# An antibody Fv against a TetR/AcrR family regulator domain

The target is the TetR/AcrR family transcriptional regulator C-terminal domain-containing protein from Rhizobium radiobacter.

Target sequence: MRKGLEETLTDFATRLLNIFMSRSMIGVYRVVVSEASRLPDLSANFYRNGPDRGADWVADILKEAQGRGEIHVDDPKSAAQQFIGILRGNLYMEIVLGLRKPLDPEEIARAAVSAVDLFLNGVKARI

Starting antibody Fv, the first baseline, numbered sequentially along each chain: VH: EVQLQESGPSLVKPSQTLSLTCSVTGVSINSDYWNWIRKFPGNKFEYMGYIYSNGYTLYNPSLKSRISFTRDTSKNQFYLKLNSVTTEDTATYYCAINNLDIWGAGTTVTVSS VL: DVVMTQSPVSLPVSLGDQASISCRSSQSEFWYILLSDLHWFLQKPGQSPKLLIYKDSNRASGVPDRFSGSGSGTDFTFKISRVEAEDLGVYFCFQDALRGSTFGGGTKLEIK

Modelled complex:
């Protein structure tokens, strides 16, 4: 990818949030969570092919960016998981629980920019 | 006002190393991505890879064993070296900046005995 | 390897006609799609390639609004609403993705 890291992560975040806000994905997430203890193969397969695989792809983006000197991360996979965690935030829990409506396109755009900004600037030296 | 221009030999013999230069004006190569692309006879393009401003390289896997990129910031130039060429490497070679926003004029290289 | 299948190979038109070109990616994996962009280029005879459309549907600076791109996932379309003589040349798509970037085979736009 030859667009800068910020643009890459912002495009990814926007596209992923659009999927997360879909009725079908919310439904899938609710089913997997509710059935996890009874159907552990279902939850393991969901995680391996969804969140875990997505974190692998983001980790590869971060490795390339580190090779270019744009960032420094000790553990690209962990950093990728943290990025996706920031993006999902507490907001997705509220949506899954039925306490909040899915984000609209303008809200998605703001959430993506905010998550990327927080991740790339980190929380170091915040006083 | 950014301009790129390729230069190098127009004829190379099989098994030799192809060496090309991209000369850049209007911007320093100390920033951005610097790409190589080639166009085969029949209008088929192949992305070859990039060298980033700090020297980090990324190559097309199909070429990885034969290709290398370098740069000379004092001359504002970056370079392509392709080893062990065959007639299948006959192409017009282009350099380009970033997401292929601006391309050089291209240089045609023929690999022939 | 990802293959970009571009059609048609040759597109003869009359001036003023609409032209339509398609590209299809062989890679349909969810994460690949989220991390890839599709661009459209024109190479006019005797010139270097020029970027027309980036990230699926965005026109590059200075590109007339008669050019448009659409589509997502694996299926993409490039359109010219009214072909002009200056539009002649070879059009090609480019899928820019993590660890791989692939050009379509090209479409020669020519006057009947």
């Amino acid at each position: 990818m030859r667009k800068g890291l910020e643009e890459t992560l912002t495009d990814f975040a926007t596209r992923l949030l659009n999927i997360f806000m879909s009725r079908s994905m919310i439904g899938v997430y609710r089913v997997v969570v509710s059935e996890a203890s009874r159907l552990p193969d279902l939850s393991a397969n969901f995680y391996r092919n969804g969140p875990d695989r997505g974190a692998d792809w983001v980790a590869d983006i971060l490795k390339e960016a580190q090779g270019r000197g744009e960032i420094h991360v000790d553990d690209p996979k962990s950093a990728a998981q943290q990025f996706i965690g920031i993006l999902r935030g507490n907001l997705y829990m509220e949506i899954v629980l039925g306490l909040r409506k899915p984000l609209d396109p303008e809200e998605i755009a703001r959430a993506a920019v905010s998550a990327v900004d927080l991740f790339l600037n980190g929380v170091k030296a915040r006083i | 006002e950014v301009q790129l221009q390729e230069s190098g030999p127009s004829l190379v013999k099989p098994s030799q190393t192809l060496s090309l230069t991209c000369s850049v004006t209007g911007v320093s190569i100390n920033s951005d991505y610097w790409n190589w692309i080639r166009k085969f006879p029949g209008n088929k393009f192949e992305y070859m890879g990039y060298i980033y401003s700090n020297g980090y390289t990324l190559y097309n896997p199909s070429l990885k064993s034969r290709i290398s990129f370098t740069r000379d910031t004092s001359k504002n130039q970056f370079y392509l070296k392709l080893n062990s060429v065959t007639t299948e490497d006959t192409a017009t070679y282009y350099c380009a900046i970033n997401n292929l926003d601006i391309w050089g004029a291209g240089t045609t290289v023929t690999v022939s005995s | 390897d990802v293959v970009m299948t571009q059609s048609p190979v040759s597109l003869p038109v009359s001036l003023g006609d609409q032209a339509s070109i398609s590209c299809r990616s062989s890679q349909s994996e969810f994460w690949y799609i989220l991390l890839s962009d599709l661009h459209w280029f024109l190479q006019k005879p005797g010139q270097s390639p020029k970027l027309l459309i980036y990230k699926d549907s965005n026109r590059a600076s200075g590109v007339p609004d008669r050019f448009s791109g659409s589509g997502s996932g694996t299926d993409f379309t490039f359109k010219i609403s009214r072909v002009e003589a200056e539009d002649l040349g070879v059009y090609f798509c480019f899928q820019d993705a993590l660890r791989g970037s692939t050009f379509g085979g090209g479409t020669k736009l020519e006057i009947k």

Every structure and every binding outcome below was computed from predicted models; nothing was measured in a laboratory.

## Light-chain CDR-L1 and CDR-L3

The first variant joined two light-chain mutations, E29→D in CDR-L1 and L98→Y in CDR-L3. E29 had formed a salt bridge with target R53, while L98 had rested against target W57 and I61. Predicted affinity was about the same, so the baseline stayed as it was. D29 kept the salt bridge. Y98 kept I61 and gained contact and a hydrogen bond with target E64, but gave up W57. These gains and losses probably offset each other.

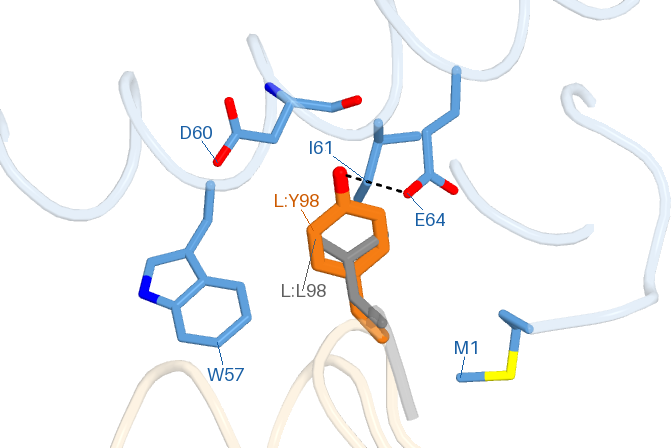
Light-chain L98→Y, with the old side chain in gray, the new one in orange and target residues including W57, I61 and E64 in blue. Only one of the repeated predictions is pictured each time, with dashes for its possible hydrogen bonds; the text follows the consensus of the predictions, so the two can differ.

## Heavy-chain CDR-H1 and CDR-H2, with their light-chain partners

The next variant carried heavy-chain Y33→D in CDR-H1 and N54→Q in CDR-H2. Y33 had lain against target R2 and R68 and hydrogen-bonded to R68. The side chain of N54 had hydrogen-bonded to the backbone of R68. The pair was predicted to weaken binding severely, and the baseline was kept. D33 formed a salt bridge with R2 but lost R68, and Q54 made only marginal contact there. One new charge pair probably could not replace the lost contacts with R68, though the two mutations were not separated.

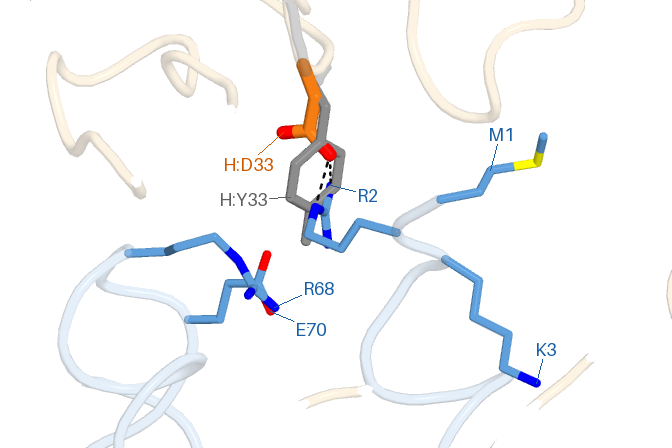
Heavy-chain Y33→D, with target R2, K3 and R68 among the residues drawn.

Heavy-chain N54→Q was then paired with Y56→T, also in CDR-H2. In the baseline, N54 bonded to the R68 backbone and Y56 covered target G67 and R68. This variant underperformed the baseline in silico by a wide margin and was dropped. The model gave no reliable placement for either new residue, so there were no contacts to compare. Threonine is much smaller than tyrosine and lacks its ring, which may have left G67 and R68 poorly covered.

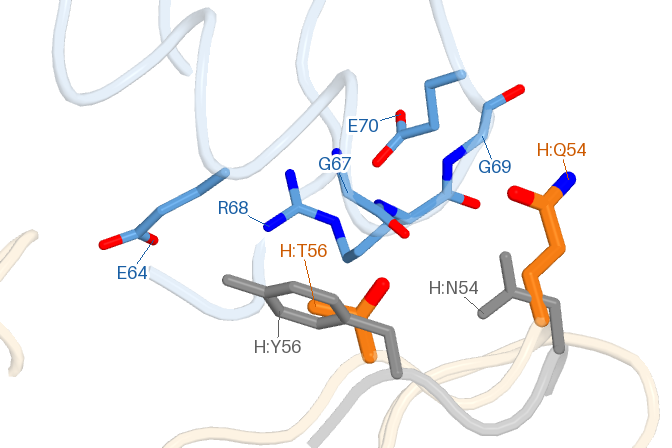
Heavy-chain N54→Q and Y56→T laid onto the baseline's pose, near target G67 and R68.

Another variant combined heavy-chain Y50→D in CDR-H2 with light-chain L35→F in CDR-L1. Y50 had touched R2 and R68 on the target, with a hydrogen bond to R68. L35 had sat among target F12, W57 and I61. Predicted affinity was lower, a plain loss rather than a collapse, and the baseline remained. F35 held all three of its neighbors. D50 made a salt bridge with R2 but no longer reached R68, while heavy-chain N35 and Y47 lost their contacts with R2. The new acid likely cost more contacts than it added.

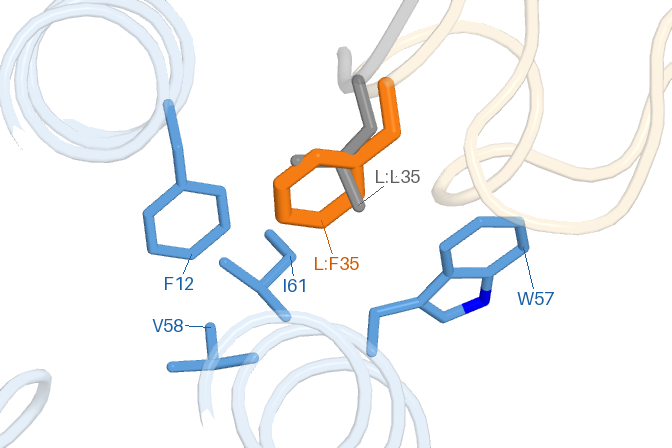
Light-chain L35→F, with target F12, W57 and I61 among the residues drawn.

Heavy-chain Y56→M came next, together with light-chain D96→R in CDR-L3. Y56 had covered G67 and R68, and D96 had formed a salt bridge with target R2. The variant was expected to hurt binding badly, and neither mutation was carried forward. The predicted complex was too uncertain to yield contacts for M56 or R96. A plausible cause is charge: arginine at 96 would replace attraction to R2 with repulsion.

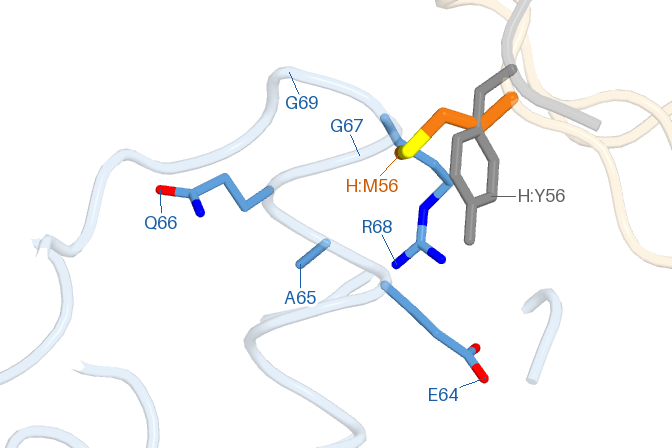
Heavy-chain Y56→M laid onto the baseline's pose, near target G67 and R68.

The following variant held two heavy-chain mutations, Y33→F in CDR-H1 and L58→S in CDR-H2. Y33 offered its ring to R2 and R68 and a hydrogen bond to R68; L58 lay against target E64. This variant outperformed the baseline in silico, and both mutations were carried forward. F33 lost the hydrogen bond but still covered R2 and R68 and added target K3. S58 had no steady contact with the target. The retained aromatic ring may explain why losing the hydroxyl was tolerated, but the source of the gain cannot be assigned to either mutation.

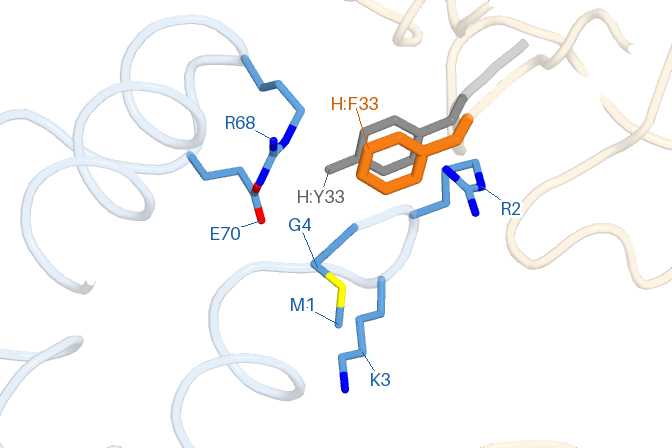
Heavy-chain Y33→F, with target R2, K3 and R68 among the residues drawn.

## Light-chain contacts with the helices, and heavy-chain CDR-H3

Two light-chain leucines were changed to tryptophan in one variant: L34→W in CDR-L1 and L98→W in CDR-L3. L34 had nestled against target F12, R15 and L16, with its backbone hydrogen-bonded to R15. In the new baseline, L98 touched W57, D60, I61 and E64. Predicted affinity fell sharply, and the baseline was unchanged. Neither tryptophan could be placed with confidence. Their bulk may have been too great for one or both sites.

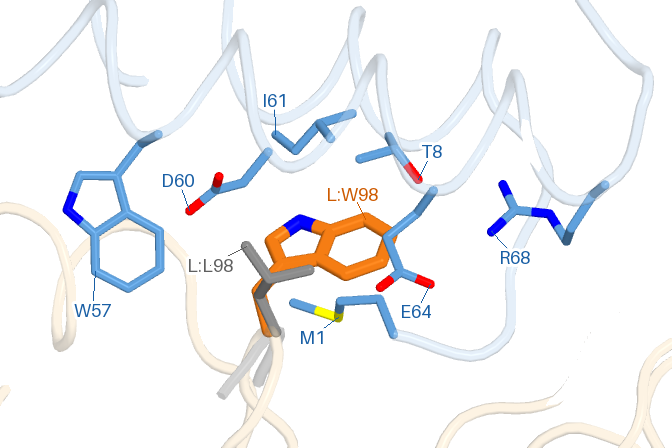
Light-chain L98→W, with target W57, I61 and E64 among the residues drawn.

Heavy-chain N98→R in CDR-H3 was tried alongside light-chain D37→M in CDR-L1. N98 had only grazed target R2. D37 had bridged to target K3 and R15, despite lying close to the like-charged D11. The variant was predicted to weaken binding greatly, and the baseline stood. No dependable contacts emerged for R98 or M37. Methionine cannot supply the negative charge that paired with K3 and R15, a likely contributor to the loss.

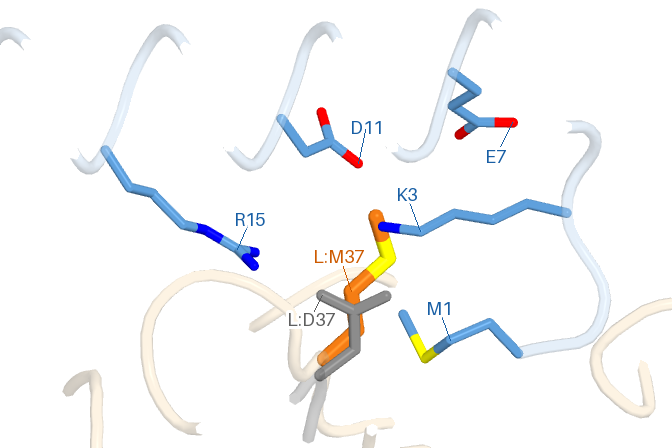
Light-chain D37→M laid onto the baseline's pose, with target K3, D11 and R15 among the residues drawn.

The next variant brought together heavy-chain Y52→V in CDR-H2 and light-chain D96→P in CDR-L3. Y52 had rested on R68, and D96 had held its salt bridge with R2. In silico, the variant underperformed by a large margin and was set aside. V52 still touched R68, but P96 had no steady contact with the target. Heavy-chain Y47 also lost R2. The missing charge pair between D96 and R2 is a reasonable partial explanation.

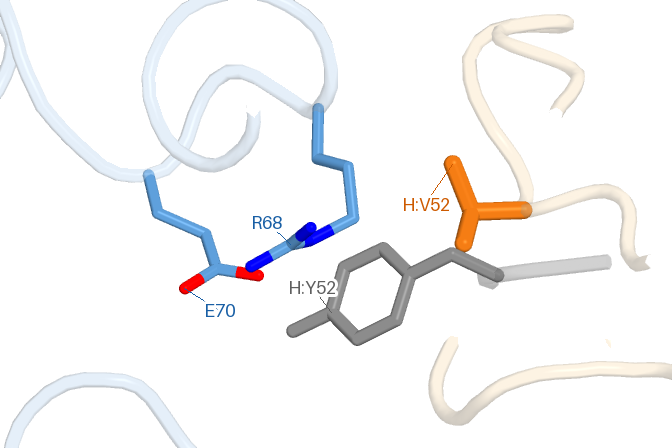
Heavy-chain Y52→V, with target R68 and E70 drawn.

Two CDR-L1 mutations in the light chain followed, Y32→W and L34→Y. Y32 had lain against W57, and L34 had packed among F12, R15 and L16 while its backbone bonded to R15. Together they were expected to hurt binding strongly, so the baseline did not move. The model settled on no trustworthy position for either residue. At position 34, the larger, more polar tyrosine may have fitted poorly among the target's side chains.

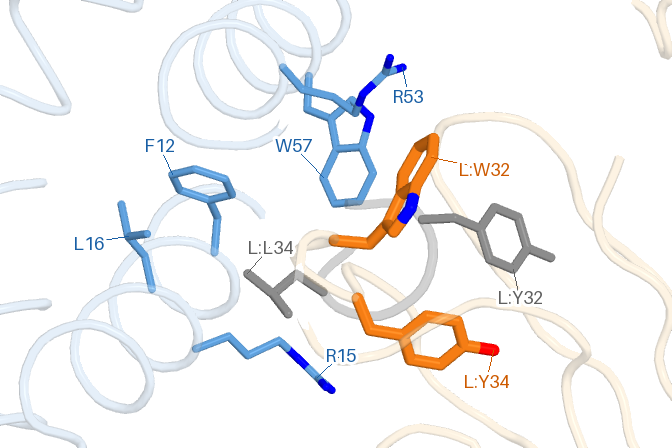
Light-chain Y32→W and L34→Y, with target F12, L16 and W57 among the residues drawn.

## CDR-L1 and CDR-L3 together, and CDR-H3 again

This variant paired light-chain Y32→F in CDR-L1 with L98→P in CDR-L3. The ring of Y32 had contacted W57, and L98 had reached W57, D60, I61 and E64. Predicted affinity was higher, and the two mutations entered the baseline. F32 preserved the W57 contact, while P98 kept only W57 and I61. Light-chain R99 no longer sat close to the like-charged R53 of the target. That relief may have helped, although the contacts do not fully explain the gain.

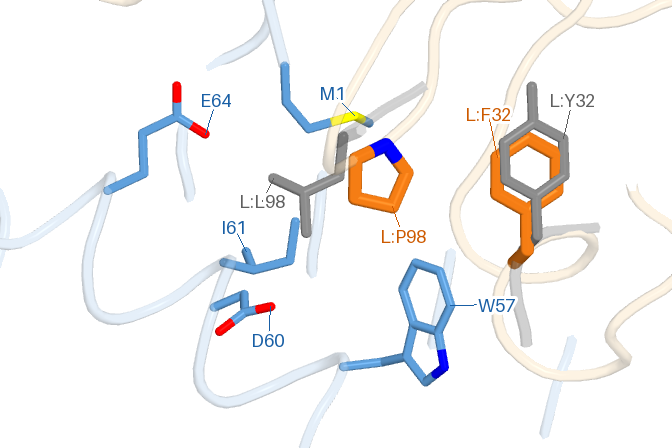
Light-chain Y32→F and L98→P, with target W57, I61 and E64 among the residues drawn.

Light-chain F94→L and D96→L, both in CDR-L3, were tested as a pair. F94 had lain against R2, the same target residue that D96 held by a salt bridge. The variant fell far below the baseline in silico, which therefore carried on unaltered. Neither leucine had a confidently modelled position. Leucine at 96 has no charge with which to pair with R2, which probably contributed.

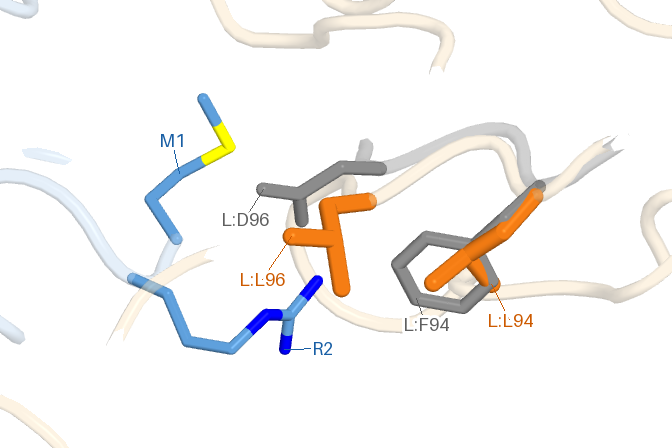
Light-chain F94→L and D96→L laid onto the baseline's pose, near target M1 and R2.

Light-chain W31→S in CDR-L1 was combined with F94→Q in CDR-L3. W31 had contacted F12, L16, G50, R53, G54 and W57 on the target, and its side chain had hydrogen-bonded to the backbone of G50. F94 had touched R2. Binding was predicted to weaken drastically, and the baseline held. Neither S31 nor Q94 kept a steady target contact, and the modelled binder shifted its pose. Small, polar serine probably could not replace the broad aromatic contact of W31.

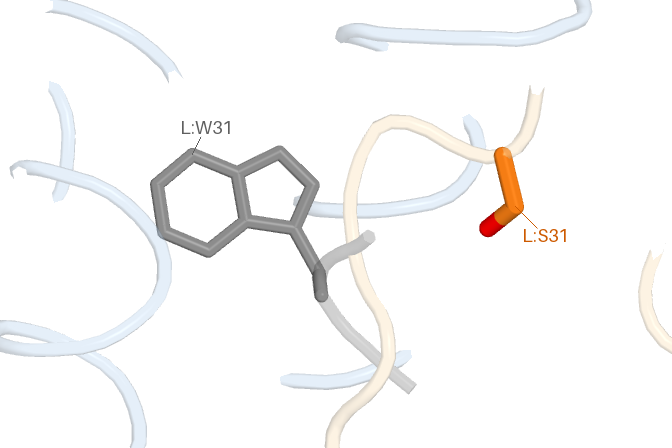
Light-chain W31→S, with the old binder laid onto the new pose and no target residue close enough to be drawn.

Another light-chain pair was F30→I in CDR-L1 with R99→K in CDR-L3. F30 had packed against target L16 and I19; R99 had contacted W57 and formed a salt bridge with target D60. This variant was predicted to strengthen binding, and both mutations joined the baseline. I30 kept I19 but not L16, while light-chain L34 gained I19. K99 preserved both of the old contacts, as its matching positive charge would suggest. The contacts alone do not account for the improvement.

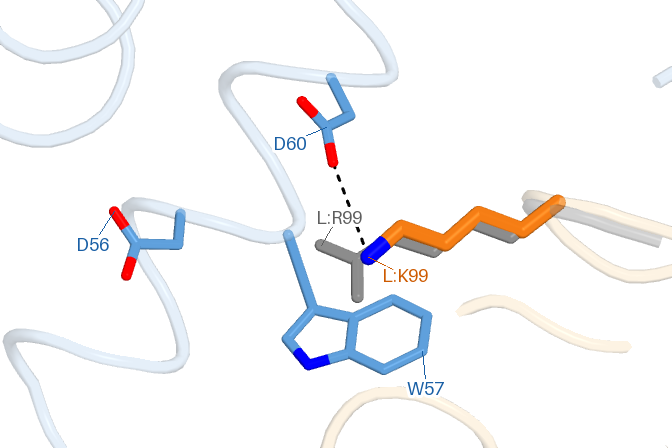
Light-chain R99→K, with target D56, W57 and D60 drawn.

Heavy-chain N98→F in CDR-H3 was joined to light-chain D37→G in CDR-L1. N98 had made only slight contact with R2, whereas D37 had bridged to K3 and R15. Predicted affinity was far lower, and the baseline was retained. Neither replacement had a reliable modelled contact. Glycine has no side chain to carry the charge that met K3 and R15, a probable factor in the loss.

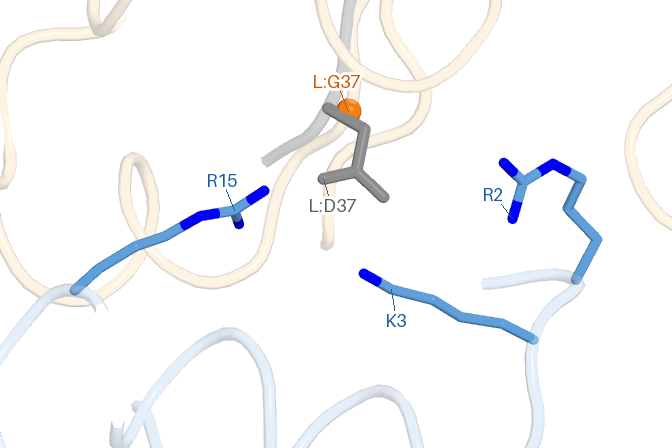
Light-chain D37→G laid onto the baseline's pose, near target R2, K3 and R15.

The best design overall was therefore the baseline carrying heavy-chain Y33→F/L58→S and light-chain F30→I/Y32→F/L98→P/R99→K. Its predicted affinity was far higher than that of the starting design.

Final design: VH: EVQLQESGPSLVKPSQTLSLTCSVTGVSINSDFWNWIRKFPGNKFEYMGYIYSNGYTSYNPSLKSRISFTRDTSKNQFYLKLNSVTTEDTATYYCAINNLDIWGAGTTVTVSS VL: DVVMTQSPVSLPVSLGDQASISCRSSQSEIWFILLSDLHWFLQKPGQSPKLLIYKDSNRASGVPDRFSGSGSGTDFTFKISRVEAEDLGVYFCFQDAPKGSTFGGGTKLEIK

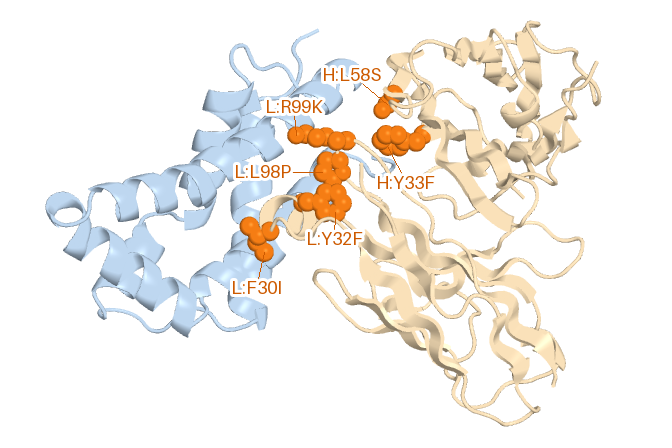
The whole final complex, with the target in pale blue, the binder in pale orange and the side chains that differ from the start as orange spheres.

## What this target wants from a binder

The predictions favor negative charge on the light chain facing the target's basic patches. D96 pairs with R2, and D37 with K3 and R15. Every replacement that removed either acid did far worse, though always alongside another mutation. At light-chain 99, a positive charge suits D60, and lysine served there in an improved pair.

On the heavy chain, they favor an aromatic ring at 33 over an acid, and tyrosines at 50 and 56 near R68. N54 also looks worth keeping, since both variants with glutamine there fared far worse.

Against the helices, light-chain W31 appears to be a broad aromatic anchor, and L34 a compact apolar contact best not enlarged. Phenylalanine at 32 kept W57 covered, and proline at 98 was accepted in the same improved pair. Because all these mutations were tested in pairs, each lesson about a single position remains provisional.